The starting design is an 89-residue minibinder set against an ABM domain-containing protein from Pseudomonadota. Its first strand runs along a strand of the target, while its second helix lies across the neighboring helices. All structures and binding effects described here are computed, not measured.

Target sequence: MLHVVAVITAKPGQRAEILRELNAIVPRVREEEGCIEYGPALDHADSPQPFGADSLVVMEKWESKAALDRHLDAPALRAFIAATEGAVAGLSVHVLNPV

Starting binder: SQTITVNRGDGKATAILDEETLEFTVDLSGFEDLSEEEKERIESEVRKATESEIRRLKRLRRKGKRAPGGSYGIILLILKVILDALDNQ

Modelled complex:
Amino acid sequence: MLHVVAVITAKPGQRAEILRELNAIVPRVREEEGCIEYGPALDHADSPQPFGADSLVVMEKWESKAALDRHLDAPALRAFIAATEGAVAGLSVHVLNPV
Amino acid sequence: SQTITVNRGDGKATAILDEETLEFTVDLSGFEDLSEEEKERIESEVRKATESEIRRLKRLRRKGKRAPGGSYGIILLILKVILDALDNQ
Repeated sequence: MLHVVAVITAKPGQRAEILRELNAIVPRVREEEGCIEYGPALDHADSPQPFGADSLVVMEKWESKAALDRHLDAPALRAFIAATEGAVAGLSVHVLNPV
Repeated sequence: SQTITVNRGDGKATAILDEETLEFTVDLSGFEDLSEEEKERIESEVRKATESEIRRLKRLRRKGKRAPGGSYGIILLILKVILDALDNQ
């Protein structure tokens, strides 16, 4: 099992567009073999260390590295990247082992 | 810039891509069980795998055209190659 935390930072005013495009693919990603969890999250209003008003986080769990590898090549992710390229200012991807 | 962090076991790899120049670094120092030769091989594999896409993006930018995927696609390709290389050790 792997956890993935992806932090997407939007260009000013573009976060809503990225979130719409991400939500459009979430059902397809959740149907991918080995996807346990996949979905966006935003800062809680009371967060002491927010990611920021232009950032969103994708919270993911995958059954295996093989499942994650298939996702990285999947049509849903490729469509998302193509649709949001102009709106994304930054991306950080953290691949984690559960303990 | 765009950053990828890969954690495998107790090791950590970091890649940083400069979105303007499309130059990147790969830091594998967090994998103590890899020899310097193995680290150089992995970096060479990443550079080889990304070379044509970087060249394509640079060409499109010189023409003032939008590149589908852009630098975002390059950073995800770096991630995939690092994960694959670590699995094949």

Along the paired strands, binder T3, T5 and N7 make backbone hydrogen bonds with target L91, V93 and V95. On the binder's helix, Y72, L76 and L79 meet a hydrophobic surface, K80 forms a salt bridge with target D73, and D84 and D87 pair with target K65.

How does the binder mutation T3I rate: helpful, harmful or neutral? It is predicted to be neutral. This position in the first strand holds target L91 through a backbone hydrogen bond, which isoleucine makes just as threonine does. The side chain seems to matter little in this swap, and the starting design stays in place.

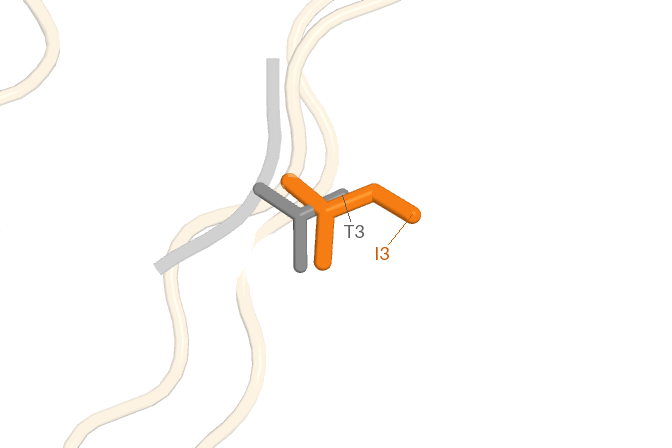
T3I with the old binder laid onto the new pose, the old side chain gray and the new one orange; target residues, blue in close-ups, are too distant to be drawn here. Only one of the repeated predictions is pictured each time, with dashes for its possible hydrogen bonds; the text goes by what most predictions agree on, which may be fewer bonds.

Is the Y72L variant a stronger or weaker binder than the starting design? Stronger, by prediction. Tyrosine at this spot in the second helix rests against target F80, I81, V88 and L91. Leucine keeps I81 and V88, lets go of the others and adds target E85. A smaller side chain with no hydroxyl to accommodate may sit more comfortably on this largely nonpolar patch. Y72L is carried forward.

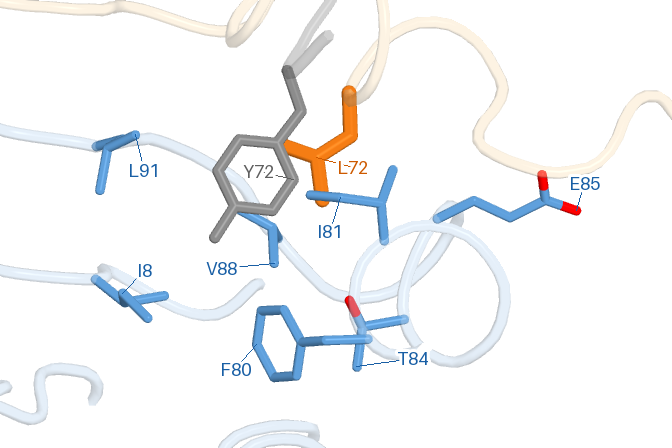
Y72L among target I8, F80, I81, T84, E85, V88 and L91.

Suppose G73A goes into the binder: what happens to binding? Little change is expected. Glycine in the second helix only grazes target I81, and so does alanine. Alanine generally favors a helix more than glycine does, but its methyl group finds no real new contact here, and G73 stays.

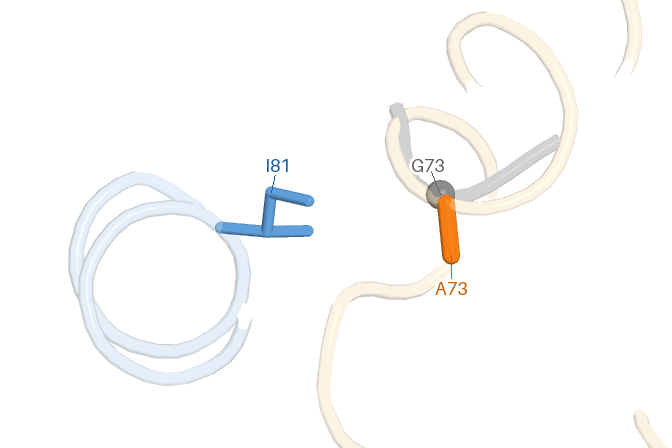
G73A beside target I81.

Before D84N goes on an order sheet, does it hurt binding? No, it is predicted to help. The aspartate in the second helix forms a salt bridge with target K65, but it also sits near the negative charge of target D69. Asparagine is uncharged and still hydrogen-bonds to K65, so it plausibly removes the repulsion while keeping a partner. The best design so far now carries Y72L and D84N.

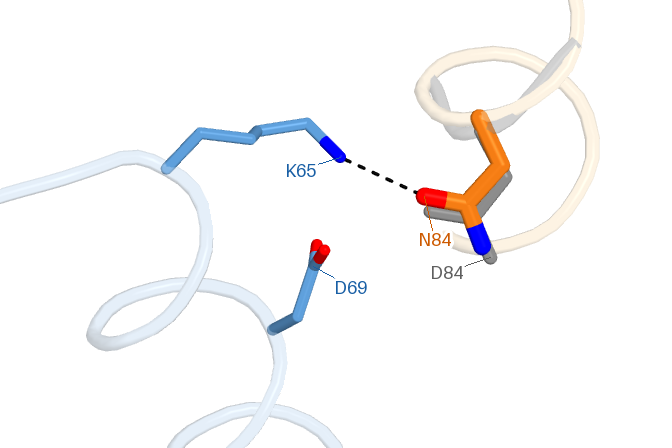
D84N with target K65 and D69.

If the binder carries D87Q, does binding get stronger? No, predicted binding stays about the same. Farther along the same helix, glutamine still leans on target K65 but gives up aspartate's salt bridge, and binder N84 loses its hydrogen bond to that lysine too. The contacts do not explain why these losses cost so little. D87 stays.

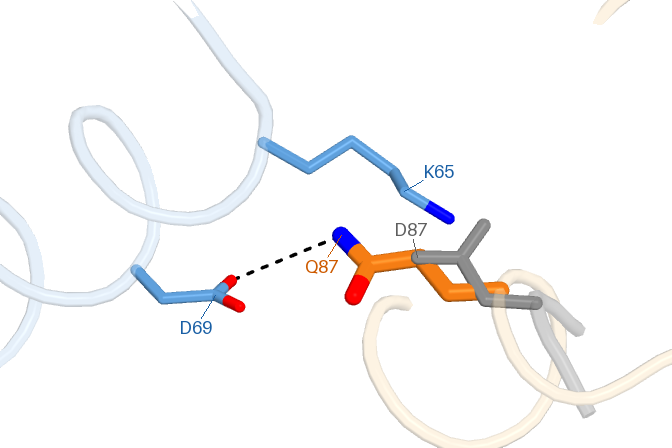
D87Q with target K65 and D69.

Would the binder hold the target more weakly or more strongly with L72R? Far more weakly, according to the prediction. Arginine keeps leucine's contacts with target I81 and V88 but loses E85, despite their opposite charges. Hydrogen bonds from binder Q2 to target V88 and from binder T3 to target A89 also disappear, along with the salt bridge between binder R66 and target E85. A long, charged side chain probably suits this greasy patch poorly and unsettles its surroundings. Leucine stays.

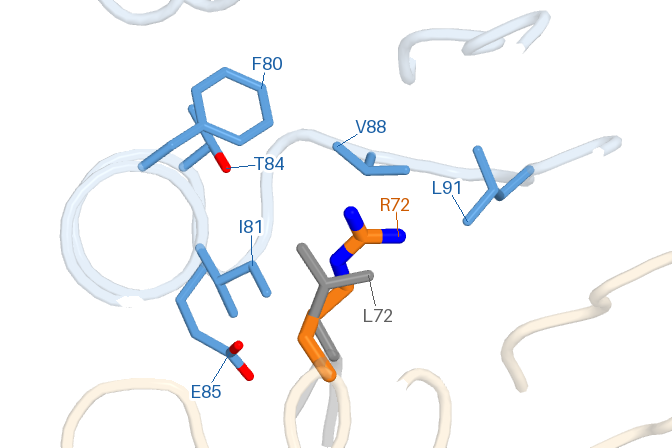
Binder L72R among target F80, I81, T84, E85, V88 and L91.

Does D87E help, hurt or make no difference? It hurts predicted binding. Glutamate keeps the charge and still touches target K65, but the salt bridge is gone. Over on the strand, binder T3 loses its backbone bond to target A89, and binder I4 comes away from target L91. Since glutamine also drops the salt bridge without penalty, these distant losses may be the better explanation. The mutation is left out.

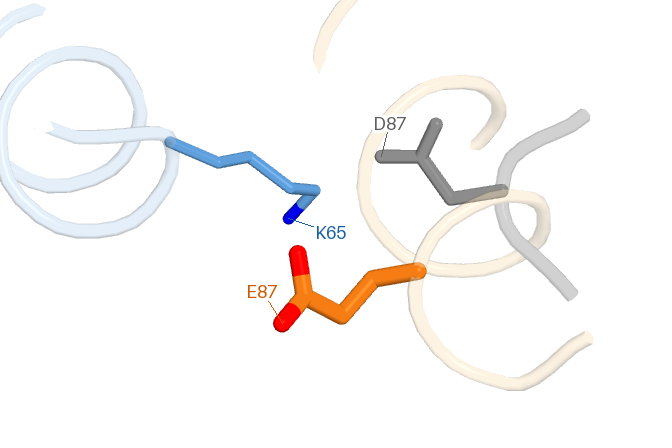
D87E beside target K65.

Is a binder with L72Y stronger or weaker than the best design so far? It is predicted to be weaker. Restoring tyrosine, now alongside N84, preserves the contacts with target I81 and V88 and loses the one with E85. This agrees with the earlier comparison: leucine comes out ahead of tyrosine whether binder position 84 holds aspartate or asparagine, and it is retained.

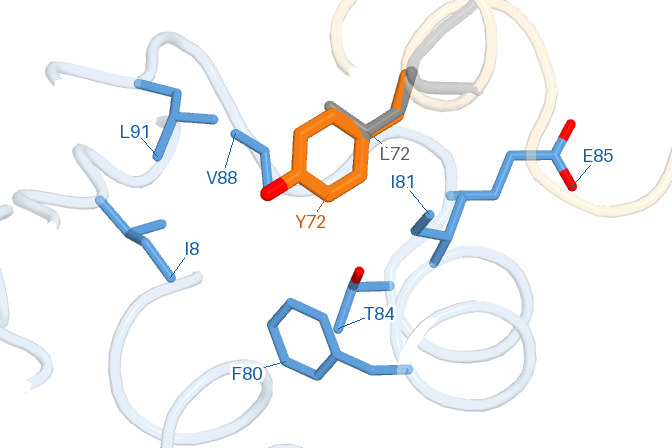
Binder L72Y among target I8, F80, I81, T84, E85, V88 and L91.

Suppose the first strand takes Q2N: how does binding respond? It is expected to weaken. Glutamine hydrogen-bonds to the backbone of target V88, whereas asparagine, one carbon shorter, merely brushes target G90 and L91. Binder T3 and T5 lose backbone bonds to target A89 and L91, and T5 parts from target S92. The helix gains some contact, with binder L72 and L76 reaching target L91 and binder L79 reaching the target's own L72, but apparently too little to offset the loosened strand. Q2 stays.

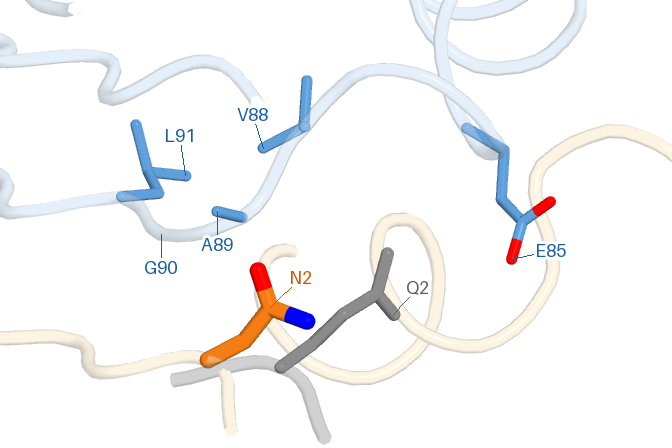
Q2N near target E85, V88, A89, G90 and L91.

Is there a cost to ordering the design with G70Y? Yes, predicted binding suffers badly. This glycine lies in the loop before the second helix, where its backbone hydrogen-bonds to target E85. Tyrosine hardly reaches E85, and the salt bridge from binder R66 to that residue goes too, though binder L83 gains contact with target V95. The loop may depend on a shape or a close approach that glycine allows, and G70 is kept.

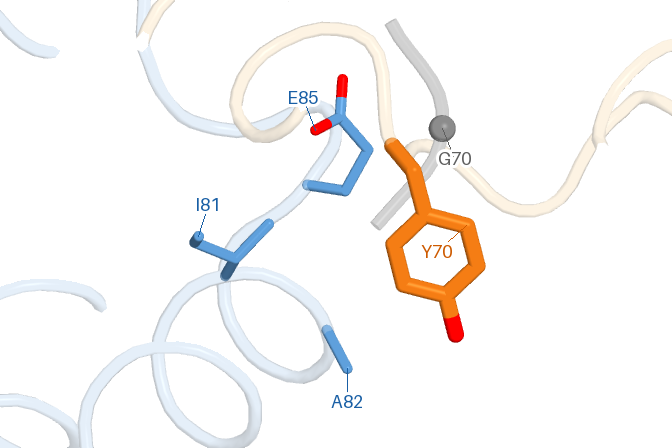
G70Y near target I81, A82 and E85.

If the binder carries L72F, does its grip tighten? No, computed binding is about level. Phenylalanine keeps target I81 and V88 and trades E85 for F80, apparently an even exchange. An aromatic ring is therefore tolerated here, which suggests that tyrosine's drawback is its hydroxyl group. The best design so far keeps leucine.

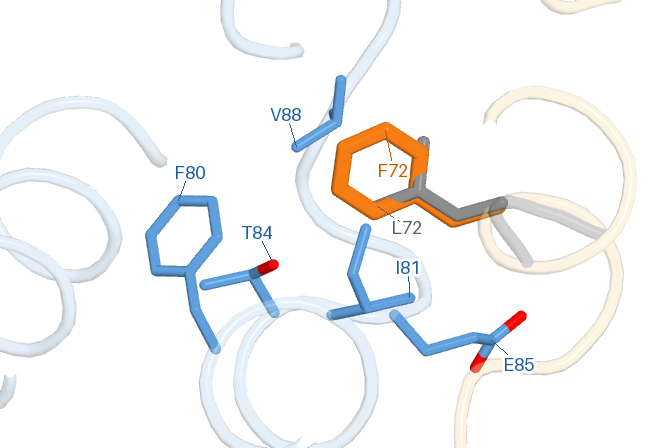
Binder L72F among target F80, I81, T84, E85 and V88.

Would the N7Q variant bind more weakly than the best design so far, or more strongly? More weakly, the prediction says. Asparagine in the first strand pairs its backbone with target V93 and V95, while its side chain hydrogen-bonds to the V93 backbone and both bonds to and rests on target H94. Glutamine retains only the V95 pairing and lies against target L96.

The rest of the strand rearranges. Binder I4 moves from target L91 to V93, binder T5 picks up target H94 and V95, and binder Q2 and T3 lose their bonds to target V88 and A89. The longer side chain seems to favor a shifted, poorer alignment, so N7 stays.

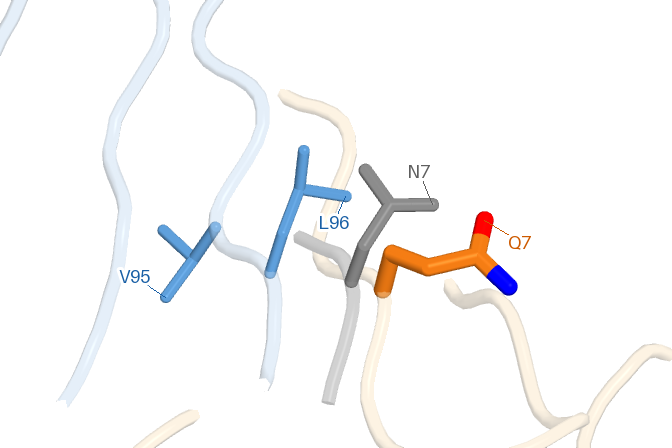
N7Q near target V95 and L96, with the old binder laid onto the new pose.

Is K80N helpful, harmful or neutral? Harmful, as modelled. Lysine reaches from the second helix to lie against target L72 and form a salt bridge with target D73. Asparagine still touches that leucine but has no charge to offer the aspartate. Losing the ion pair is the likely cost, and K80 remains.

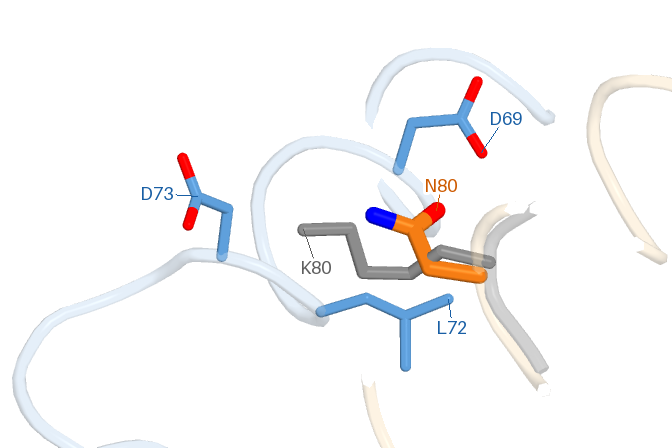
K80N with target D69, L72 and D73.

Does G70N make a stronger or weaker binder than the best design so far? A far weaker one, by prediction. The loop's backbone hydrogen bond to target E85 gives way to a glancing contact. Asparagine is much smaller than tyrosine yet also fares very poorly, which points to a need for glycine's backbone freedom or its lack of a side chain. Glycine stays.

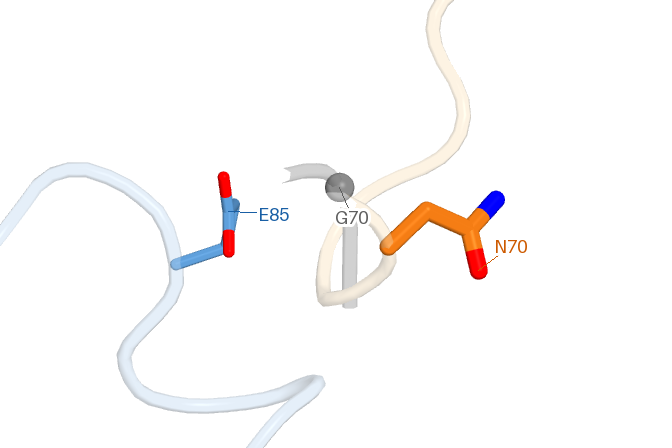
G70N beside target E85.

What happens if N84W is introduced into the second helix? Binding is expected to weaken. Asparagine's hydrogen bond to target K65 is lost, and tryptophan only skims the lysine. A bulky ring probably has little to gain on this charged part of the target, so N84 is retained.

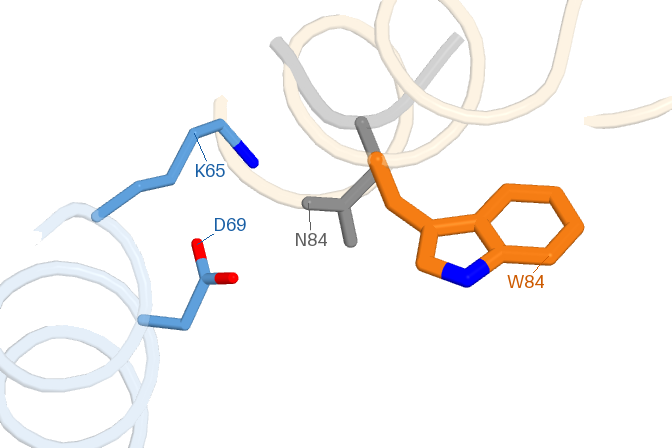
N84W with target K65 and D69.

Before P68I joins an order, does it set binding back? Yes, predicted binding drops. This loop proline has only faint contact with target A82 and E85, and isoleucine has faint contact with E85 alone, while binder L83 gains target V95. These contacts do not explain the result, although proline's rigidity may help shape the loop. P68 stays.

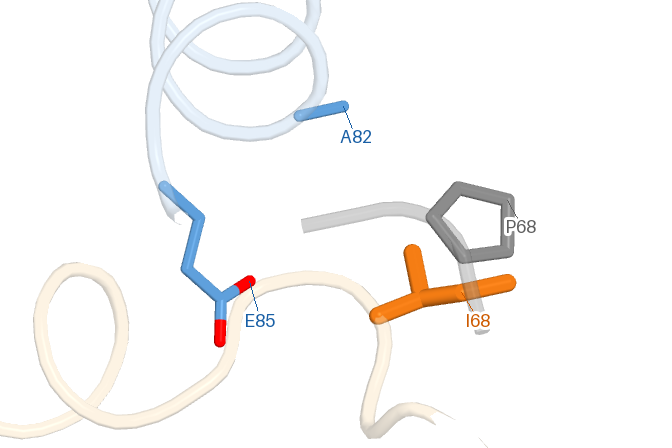
P68I near target A82 and E85.

If the binder carries L76F, does binding get stronger? Yes, it is predicted to get far stronger. Leucine in the second helix sits against target L77 and I81. Phenylalanine keeps both and extends to L91 on the target's strand, so its larger ring likely fills the hydrophobic space between helix and strand more completely. L76F joins Y72L and D84N in the best design so far.

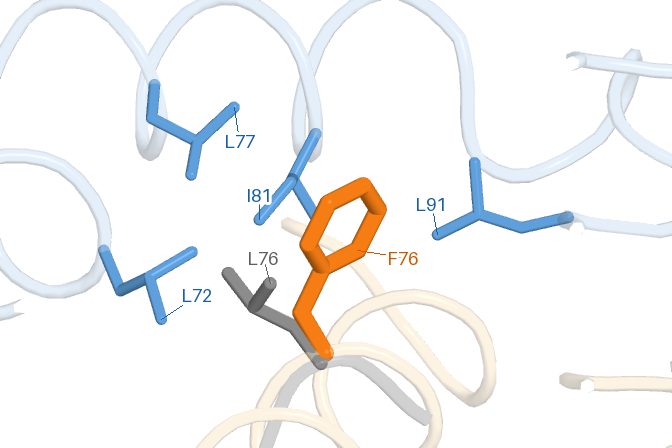
L76F among target L72, L77, I81 and L91.

Would adding L72I to this binder weaken or strengthen it? The prediction is much weaker binding. Isoleucine holds on to target I81 and V88 but loses E85, and binder D87 ends up near the like charge of target D69. Phenylalanine also loses E85 without harm, so shape is a likelier cause: isoleucine branches right next to the backbone and may fit this helical position awkwardly. Leucine stays.

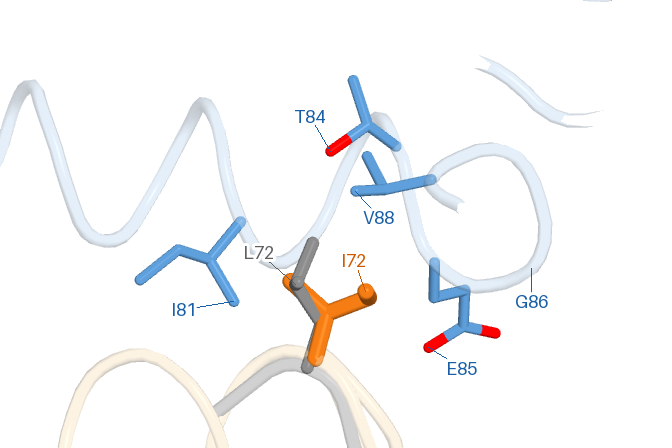
Binder L72I among target I81, T84, E85, G86 and V88.

The best design overall carries Y72L, L76F and D84N. It is predicted to bind far better than the starting design, and its interface is modelled with confidence.

Final binder: SQTITVNRGDGKATAILDEETLEFTVDLSGFEDLSEEEKERIESEVRKATESEIRRLKRLRRKGKRAPGGSLGIIFLILKVILNALDNQ

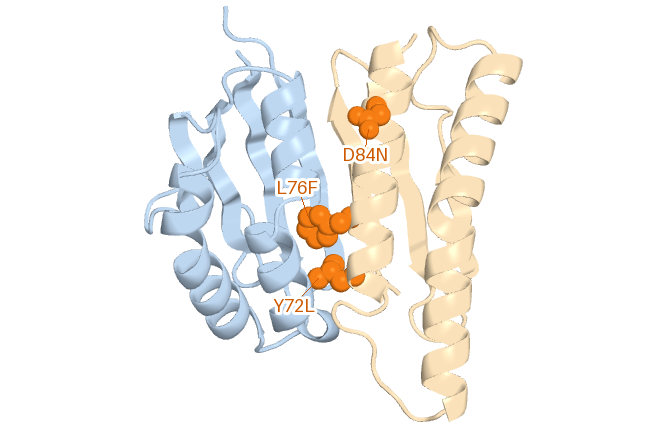
The whole final complex, with the target pale blue, the binder pale orange and the side chains that differ from the start shown as orange spheres.

Against this target, the predictions favor a binder that combines strand pairing with a closely fitted helix. Binder T3, T5 and N7 pair their backbones with target A89, L91, V93 and V95, and binder I4 rests on L91. Position 3 tolerates isoleucine, but amide length matters on either side, with glutamine preferred at binder position 2 and asparagine at 7. The binder's loop does best with proline at 68 and glycine at 70, whose backbone bonds to target E85.

On the binder's helix, the predictions favor phenylalanine at 76 to span target L77, I81 and L91, and leucine or phenylalanine at 72 against target I81 and V88. The polar end does best with lysine at 80 for target D73, a small neutral amide at 84 for target K65, and aspartate or glutamine, rather than glutamate, at 87. The costliest choices are tyrosine or asparagine at binder position 70 and arginine or isoleucine at 72. Also best avoided are tyrosine at 72 and, at 84, either a bulky ring or a negative charge beside target D69.